The target is the GlcG protein from Nitratireductor. Its binding site is a mostly helical patch of hydrophobic side chains, with arginines along one side.

Target sequence: MNSVTNIDLETTIRLLGLCAERAGEIGVAMSFSVVDTAGHPVAIHRMDGAGWATLGFAQGKATAAAAMRMPSADLGTRWKDFPALTTAATVLNNGHFVPLPGGFPLKVDGVVVGAIGASGGTGAQDADACLTGIAKLGGLDPQQ

Starting minibinder: SIDREATRKVIKALKKLAKEAYEDLKELMEAEGGNGDQEQYDTARSMIDQLAARAEDLEALLN

This is the structural model for those sequences.
């Protein structure tokens, strides 16, 4: 039997609030999703005014980052020439597998405990909101 | 009721996708010299395996 550490709801809610605060400072309405190590949603934060599709994209970026234990932007670059692999992952995950900027694994002492994804701005804005929230939360490994 | 012809088309499409995805994974591993994170390769393979298993499950419905 294995023991698996997952991000808890209390920490997730704090992280989502910090990310949304940063999106507000940027002036962009975003959606955020945090998933556990199995890719199951823990909580979401859809800012008022965020576009219709933003939550689905946020979940897909979080799922991709959790599954592959790497930033979703890096996964997109890594798999850019392997479309059947990307398509298979997308189909298996019911569309929730988005290897685009804005998804990050959440780590404690090198161990992934979940992932966060954001959508609503540019890829750089989505990443900024996530990275700022991660840095402000404390207790998570730096994303560099 | 199940549309058997449409279901067979879905099964064929899933099997084709799984085959091509295994080929992509092999090419990715070769391009990286097999030196990537083994857990990441195993996760990618597991996703394709589960997709292929879904095709087998659908075939069972047509018995």
């Amino acid at each position: 039997m294995n023991s698996v550490t997952n991000i808890d709801l209390e920490t997730t809610i704090r992280l989502l609030g910090l990310c949304a605060e940063r999106a507000g400072e940027i002036g962009v309405a975003m959606s955020f999703s945090v998933v556990d190590t199995a890719g199951h949603p823990v909580a979401i934060h859809r800012m008022d005014g965020a576009g219709w599709a933003t939550l689905g994209f946020a979940q897909g970026k979080a799922t991709a980052a959790a599954a592959m234990r790497m930033p979703s932007a890096d996964l997109g670059t890594r798999w850019k020439d392997f479309p059947a692999l990307t398509t298979a992952a997308t189909v298996l995950n019911n569309g929730h597998f988005v290897p685009l900027p804005g998804g990050f694994p959440l780590k404690v002492d090198g161990v992934v405990v979940g992932a966060i994804g954001a959508s609503g701005g540019t890829g750089a804005q989505d990443a900024d909101a996530c990275l700022t929230g991660i840095a402000k939360l404390g207790g998570l490994d730096p994303q560099q | 009721s199940i549309d058997r012809e449409a279901t067979r088309k879905v099964i064929k499409a899933l099997k084709k996708l799984a085959k091509e995805a295994y080929e992509d994974l092999k090419e990715l591993m070769e391009a990286e010299g097999g030196n990537g994170d083994q857990e990441q390769y195993d996760t990618a393979r597991s996703m394709i395996d589960q997709l292929a298993a879904r095709a087998e499950d659908l075939e069972a419905l047509l018995n």

The binder has 63 residues, so every residue numbered 67 or higher here belongs to the target. The binder's first helix lies along target F82, A84 and V91, while its second meets M68, W79 and L92. All structures and binding outcomes below are computed predictions, not measurements. Each design modifies the parent sequence, meaning the best one so far.

## Design 1: E39F/Q40E/M47F

Set against the parent sequence, E39F/Q40E/M47F is indistinguishable in predicted binding. F39 gives up a salt bridge to target R69 and rests against M68 and R69. E40 gains a salt bridge to R78, and F47 adds contact with M68, but I48 leaves L85. Gains and losses may cancel, and the replacements are dropped.

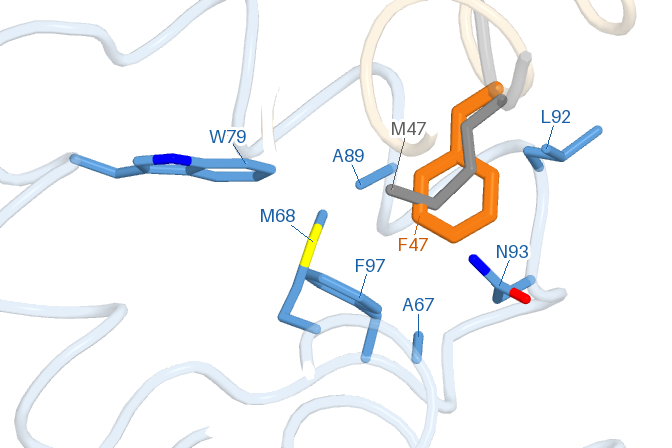
M47F near target M68, L92 and F97, with the old side chain gray, the new one orange and target residues blue. Here and below, any dashes link polar atoms that lie close in one sampled model; only those that persist from model to model count as bonds in the text.

## Design 2: E27K/E39F/M47F

In silico, the affinity of E27K/E39F/M47F is on par with the parent sequence, which stays. K27 touches target F82 as the glutamate did. F47 now reaches W79, while F39 again forfeits the R69 salt bridge.

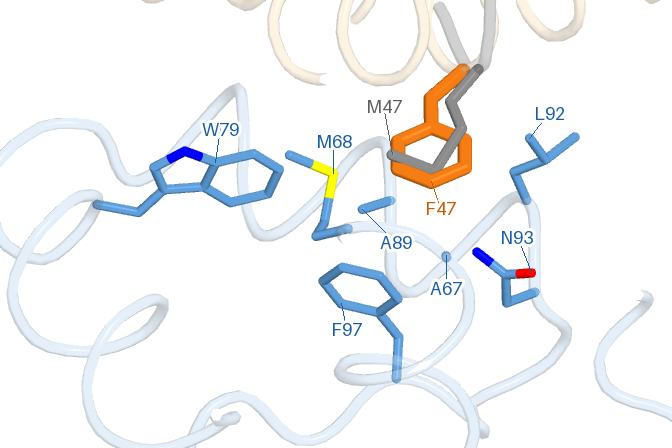
M47F beside target W79, A89, L92 and F97.

## Design 3: A31K/D37P/Q40E/M47F

Benchmarked against the parent sequence, A31K/D37P/Q40E/M47F ranks higher for predicted binding and takes its place. P37, in the binder's loop, newly meets target R78, and K31 grazes D81 and F82. E40 turns a hydrogen bond with R78 into a salt bridge and hydrogen-bonds to W79, while F47 extends its hydrophobic reach to A67 and M68. Those last two also appeared in design 1, so the accompanying replacements seem to matter.

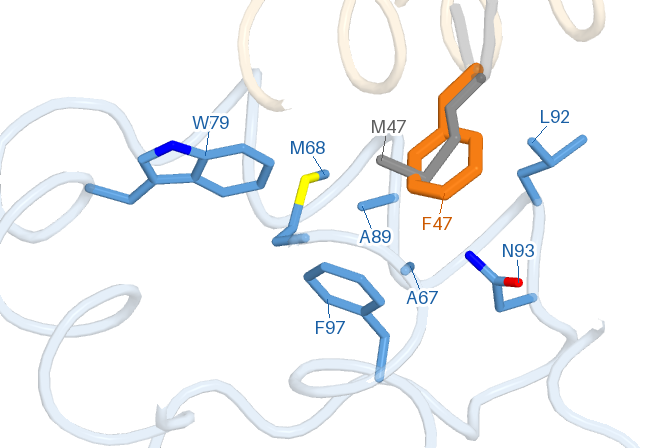
M47F among target A67, M68, A89, L92 and F97.

## Design 4: E27M/L28H/E32A/Q50N

With E27M/L28H/E32A/Q50N in place, the binder is predicted to underperform the parent sequence badly. A32 cannot keep the salt bridge to target R78, and H28 puts a polar ring where leucine lay against F82. Either could be costly. M27 and N50 retain their predecessors' partners.

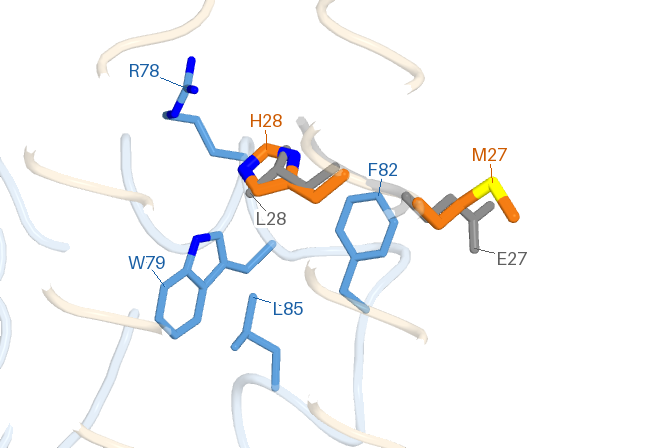
L28H and E27M near target R78 and F82.

## Design 5: A21R/L28M/K31L/F47Y

Modeled binding by A21R/L28M/K31L/F47Y trails far behind that of the parent sequence. No reliable pose emerges, so explanations are tentative. Arginine may not fit where A21 met target A84, and tyrosine would bring a hydroxyl into F47's greasy surroundings.

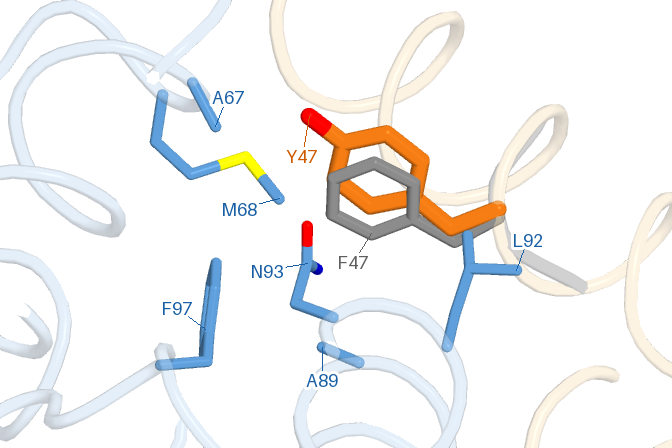
F47Y laid onto the parent's pose, near target M68, L92 and F97.

## Design 6: D24I/Y41D/Q50R

Compared with the parent sequence, D24I/Y41D/Q50R is far inferior in predicted binding, and its placement is uncertain. D24 had hydrogen-bonded to the target backbone at A84, near the start of a helix, where exposed amides welcome a carboxylate. Isoleucine cannot do that, which may contribute.

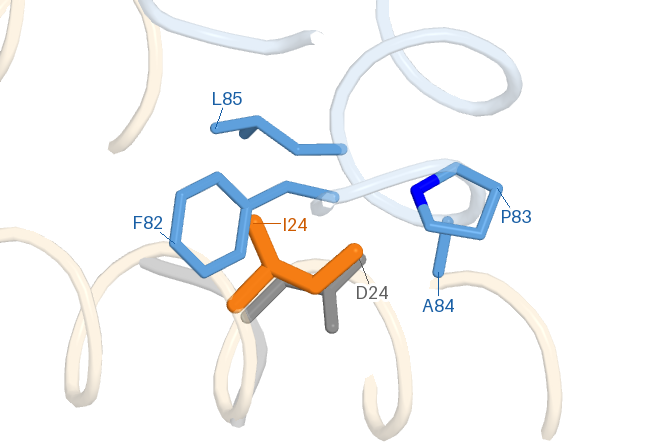
D24I overlaid on the parent's pose, beside target F82, A84 and L85.

## Design 7: K15R/E27K/E39F

The computed affinity of K15R/E27K/E39F improves over the parent sequence, and all three replacements carry forward. F39 trades the salt bridge with target R69 for packing against M68 and R69. K27 stays on F82, and R15 makes no lasting contact. E27K and E39F brought no gain in design 2, so the new background or R15 may make the difference.

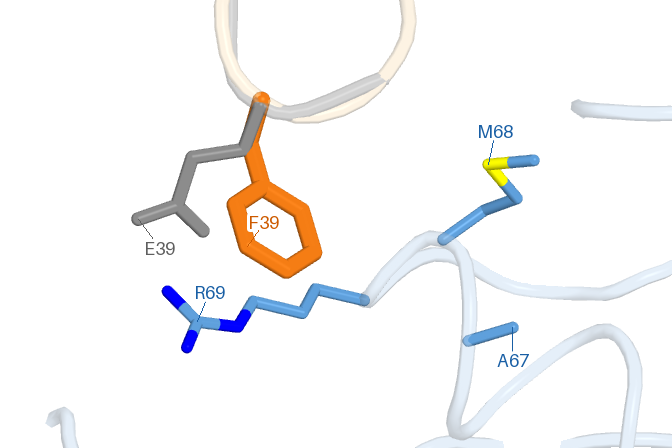
E39F beside target A67, M68 and R69.

## Design 8: L28F/F39Y/L51E

L28F/F39Y/L51E ranks far below the parent sequence for predicted binding. F28 touches more of the target, and Y39 and E51 gain backbone hydrogen bonds, though P37 leaves R78. The cost may lie in putting a charge where L51 nestled against nonpolar A88, V91 and L92.

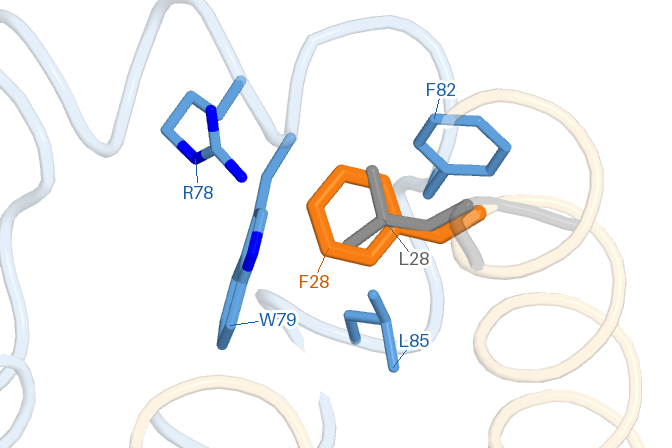
L28F among target R78, W79, F82 and L85.

## Design 9: K27S/Y41M/F47P/R54K

Carrying K27S/Y41M/F47P/R54K, the binder is expected to fall far short of the parent sequence. It has no trustworthy pose. Proline is a plausible cause, since it tends to break helices and removes the ring that covered target M68, A89, L92 and F97.

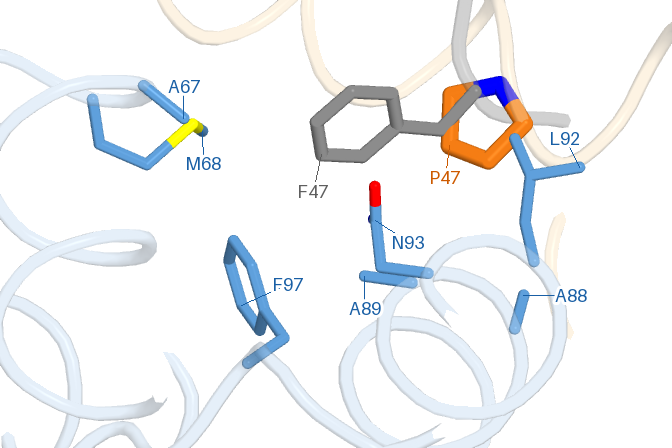
F47P near target M68, A89, L92 and F97.

## Design 10: P37D/E40V/Y41F/F47M

Predicted binding by P37D/E40V/Y41F/F47M lags far behind that of the parent sequence. V40 loses both the salt bridge to target R78 and the hydrogen bond to W79. D37 and F41 also draw back from R78, and M47 misses F97, so several anchors appear to loosen together.

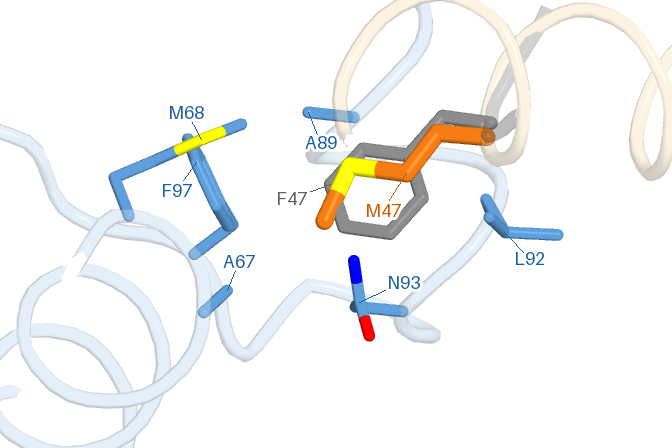
F47M facing target M68, A89, L92 and F97.

## Design 11: D24E/L51D/R54A

Set against the parent sequence, D24E/L51D/R54A is far inferior in modeled binding. E24 still hydrogen-bonds to the target backbone, and A54 replaces a marginal contact. D51, however, loses V91 and L92, and F47 and Q50 also slip off L92. A charge at position 51 again looks unwelcome.

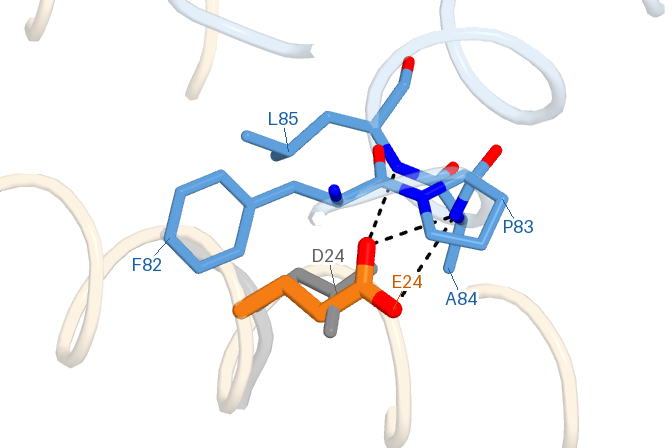
D24E beside target F82, P83, A84 and L85.

## Design 12: A21V/E32R/E40I

In silico, the affinity of A21V/E32R/E40I declines steeply relative to the parent sequence. V21 still meets target A84, but both salt bridges to R78 vanish, and R32 sets a like charge beside it. A new bridge from K31 to D81 apparently cannot compensate.

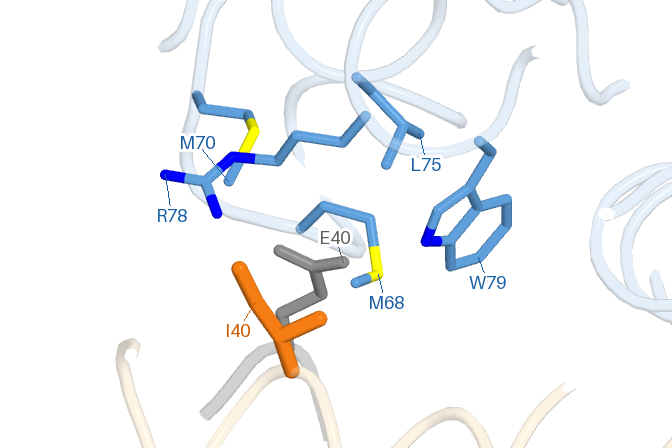
E40I near target M68, M70, R78 and W79.

## Design 13: E5P/V10E/K26G/G33N

Benchmarked against the parent sequence, E5P/V10E/K26G/G33N ranks higher for predicted binding and becomes the new parent. These positions lie in the first helix and the loop. None holds a steady contact with the target before or after, so the contacts do not explain the gain.

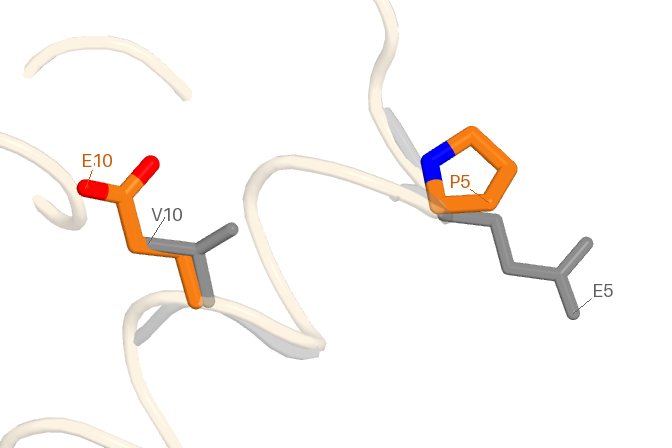
E5P and V10E, with no target residue close enough to draw.

## Design 14: L17F/E20W/L25V

With L17F/E20W/L25V in place, the binder is predicted to do much worse than the parent sequence. W20 settles against target P83 and A84, and V25 against L85. Yet F17 exchanges V91 for A84, and L51 loses L92, suggesting that the added bulk disturbs the fit nearby.

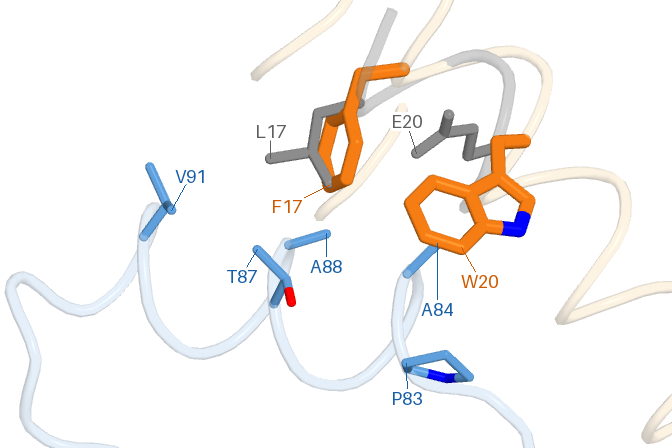
L17F and E20W along target P83, A84, T87, A88 and V91.

## Design 15: K27I/E40K/Q50E/L51D

Computed binding by K27I/E40K/Q50E/L51D trails that of the parent sequence by a wide margin, with no dependable pose. In the parent's arrangement, K40 would face positively charged target R78, while E50 and D51 would bring acids to hydrophobic L92.

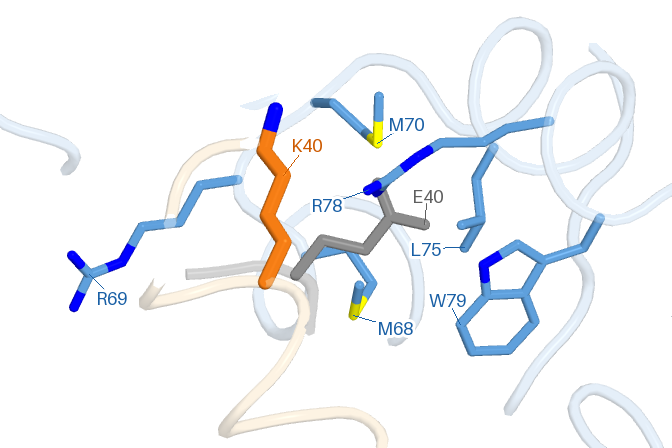
E40K near target M68, M70, R78 and W79.

## Design 16: A21Y/K31N/F39G/E40D

Next to the parent sequence, A21Y/K31N/F39G/E40D is far inferior in predicted binding, and its position on the target is unresolved. Tyrosine may crowd target A84, glycine removes the ring that lay on M68 and R69, and aspartate may be too short to bridge to R78.

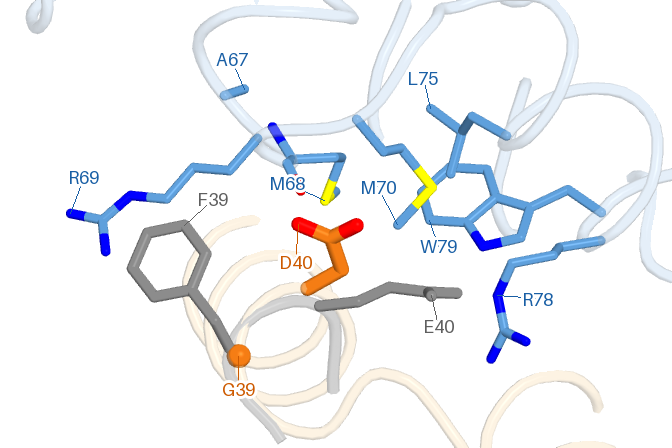
E40D and F39G laid onto the parent's pose, near target M68, R69 and R78.

## Design 17: L17F/L25Q/F39W

The modeled affinity of L17F/L25Q/F39W drops sharply relative to the parent sequence. W39 keeps its partners and adds a hydrogen bond to the target's A67 backbone, while Q25 still only brushes L85. F17 loses A88 and V91, hinting again that leucine fits better, although L17F is never tested alone.

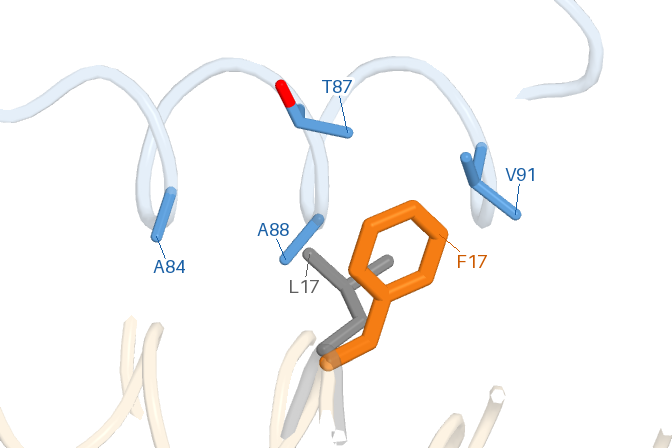
L17F beside target A84, T87, A88 and V91.

## What the target wants

The best sequence overall is design 13, which also carries the replacements from designs 3 and 7. Its modeled interface is confident, and its predicted binding is far better than the starting binder's.

Final sequence: SIDRPATRKEIKALRKLAKEAYEDLGKLMEKENGNGPQFEYDTARSFIDQLAARAEDLEALLN

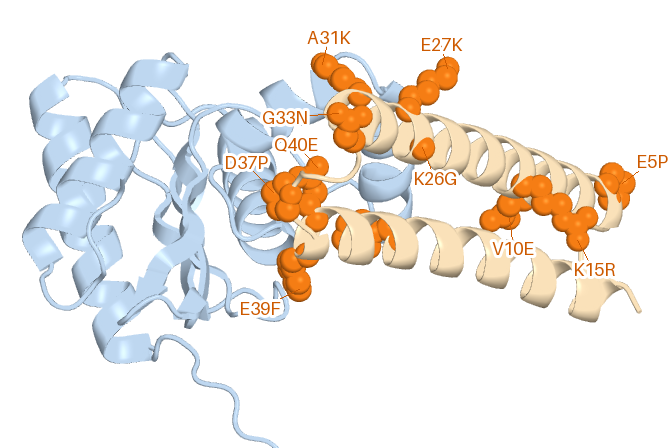
The final complex, with the target pale blue, the binder pale orange and side chains that differ from the start as orange spheres.

The predictions favor a hydrophobic center, with binder F47 against target M68, A89, L92 and F97, and leucines at 17 and 51 covering A88 and V91. Around it, a small A21 fits against A84, L28 joins K27 and K31 on F82, and F39 lies over M68 and R69. The favored polar anchors are acidic: E32 and E40 pair with R78, E40 also hydrogen-bonds to W79, and D24 engages the backbone of A84.

Because the replacements come in groups, each position's role is an inference. Still, the predictions argue against acids at 51, positive or nonpolar residues at 32 and 40, bulkier side chains at 17 and 21, and proline at 47. Extra contacts elsewhere do not appear to repay the loss of hydrophobic packing or of the salt bridges to R78.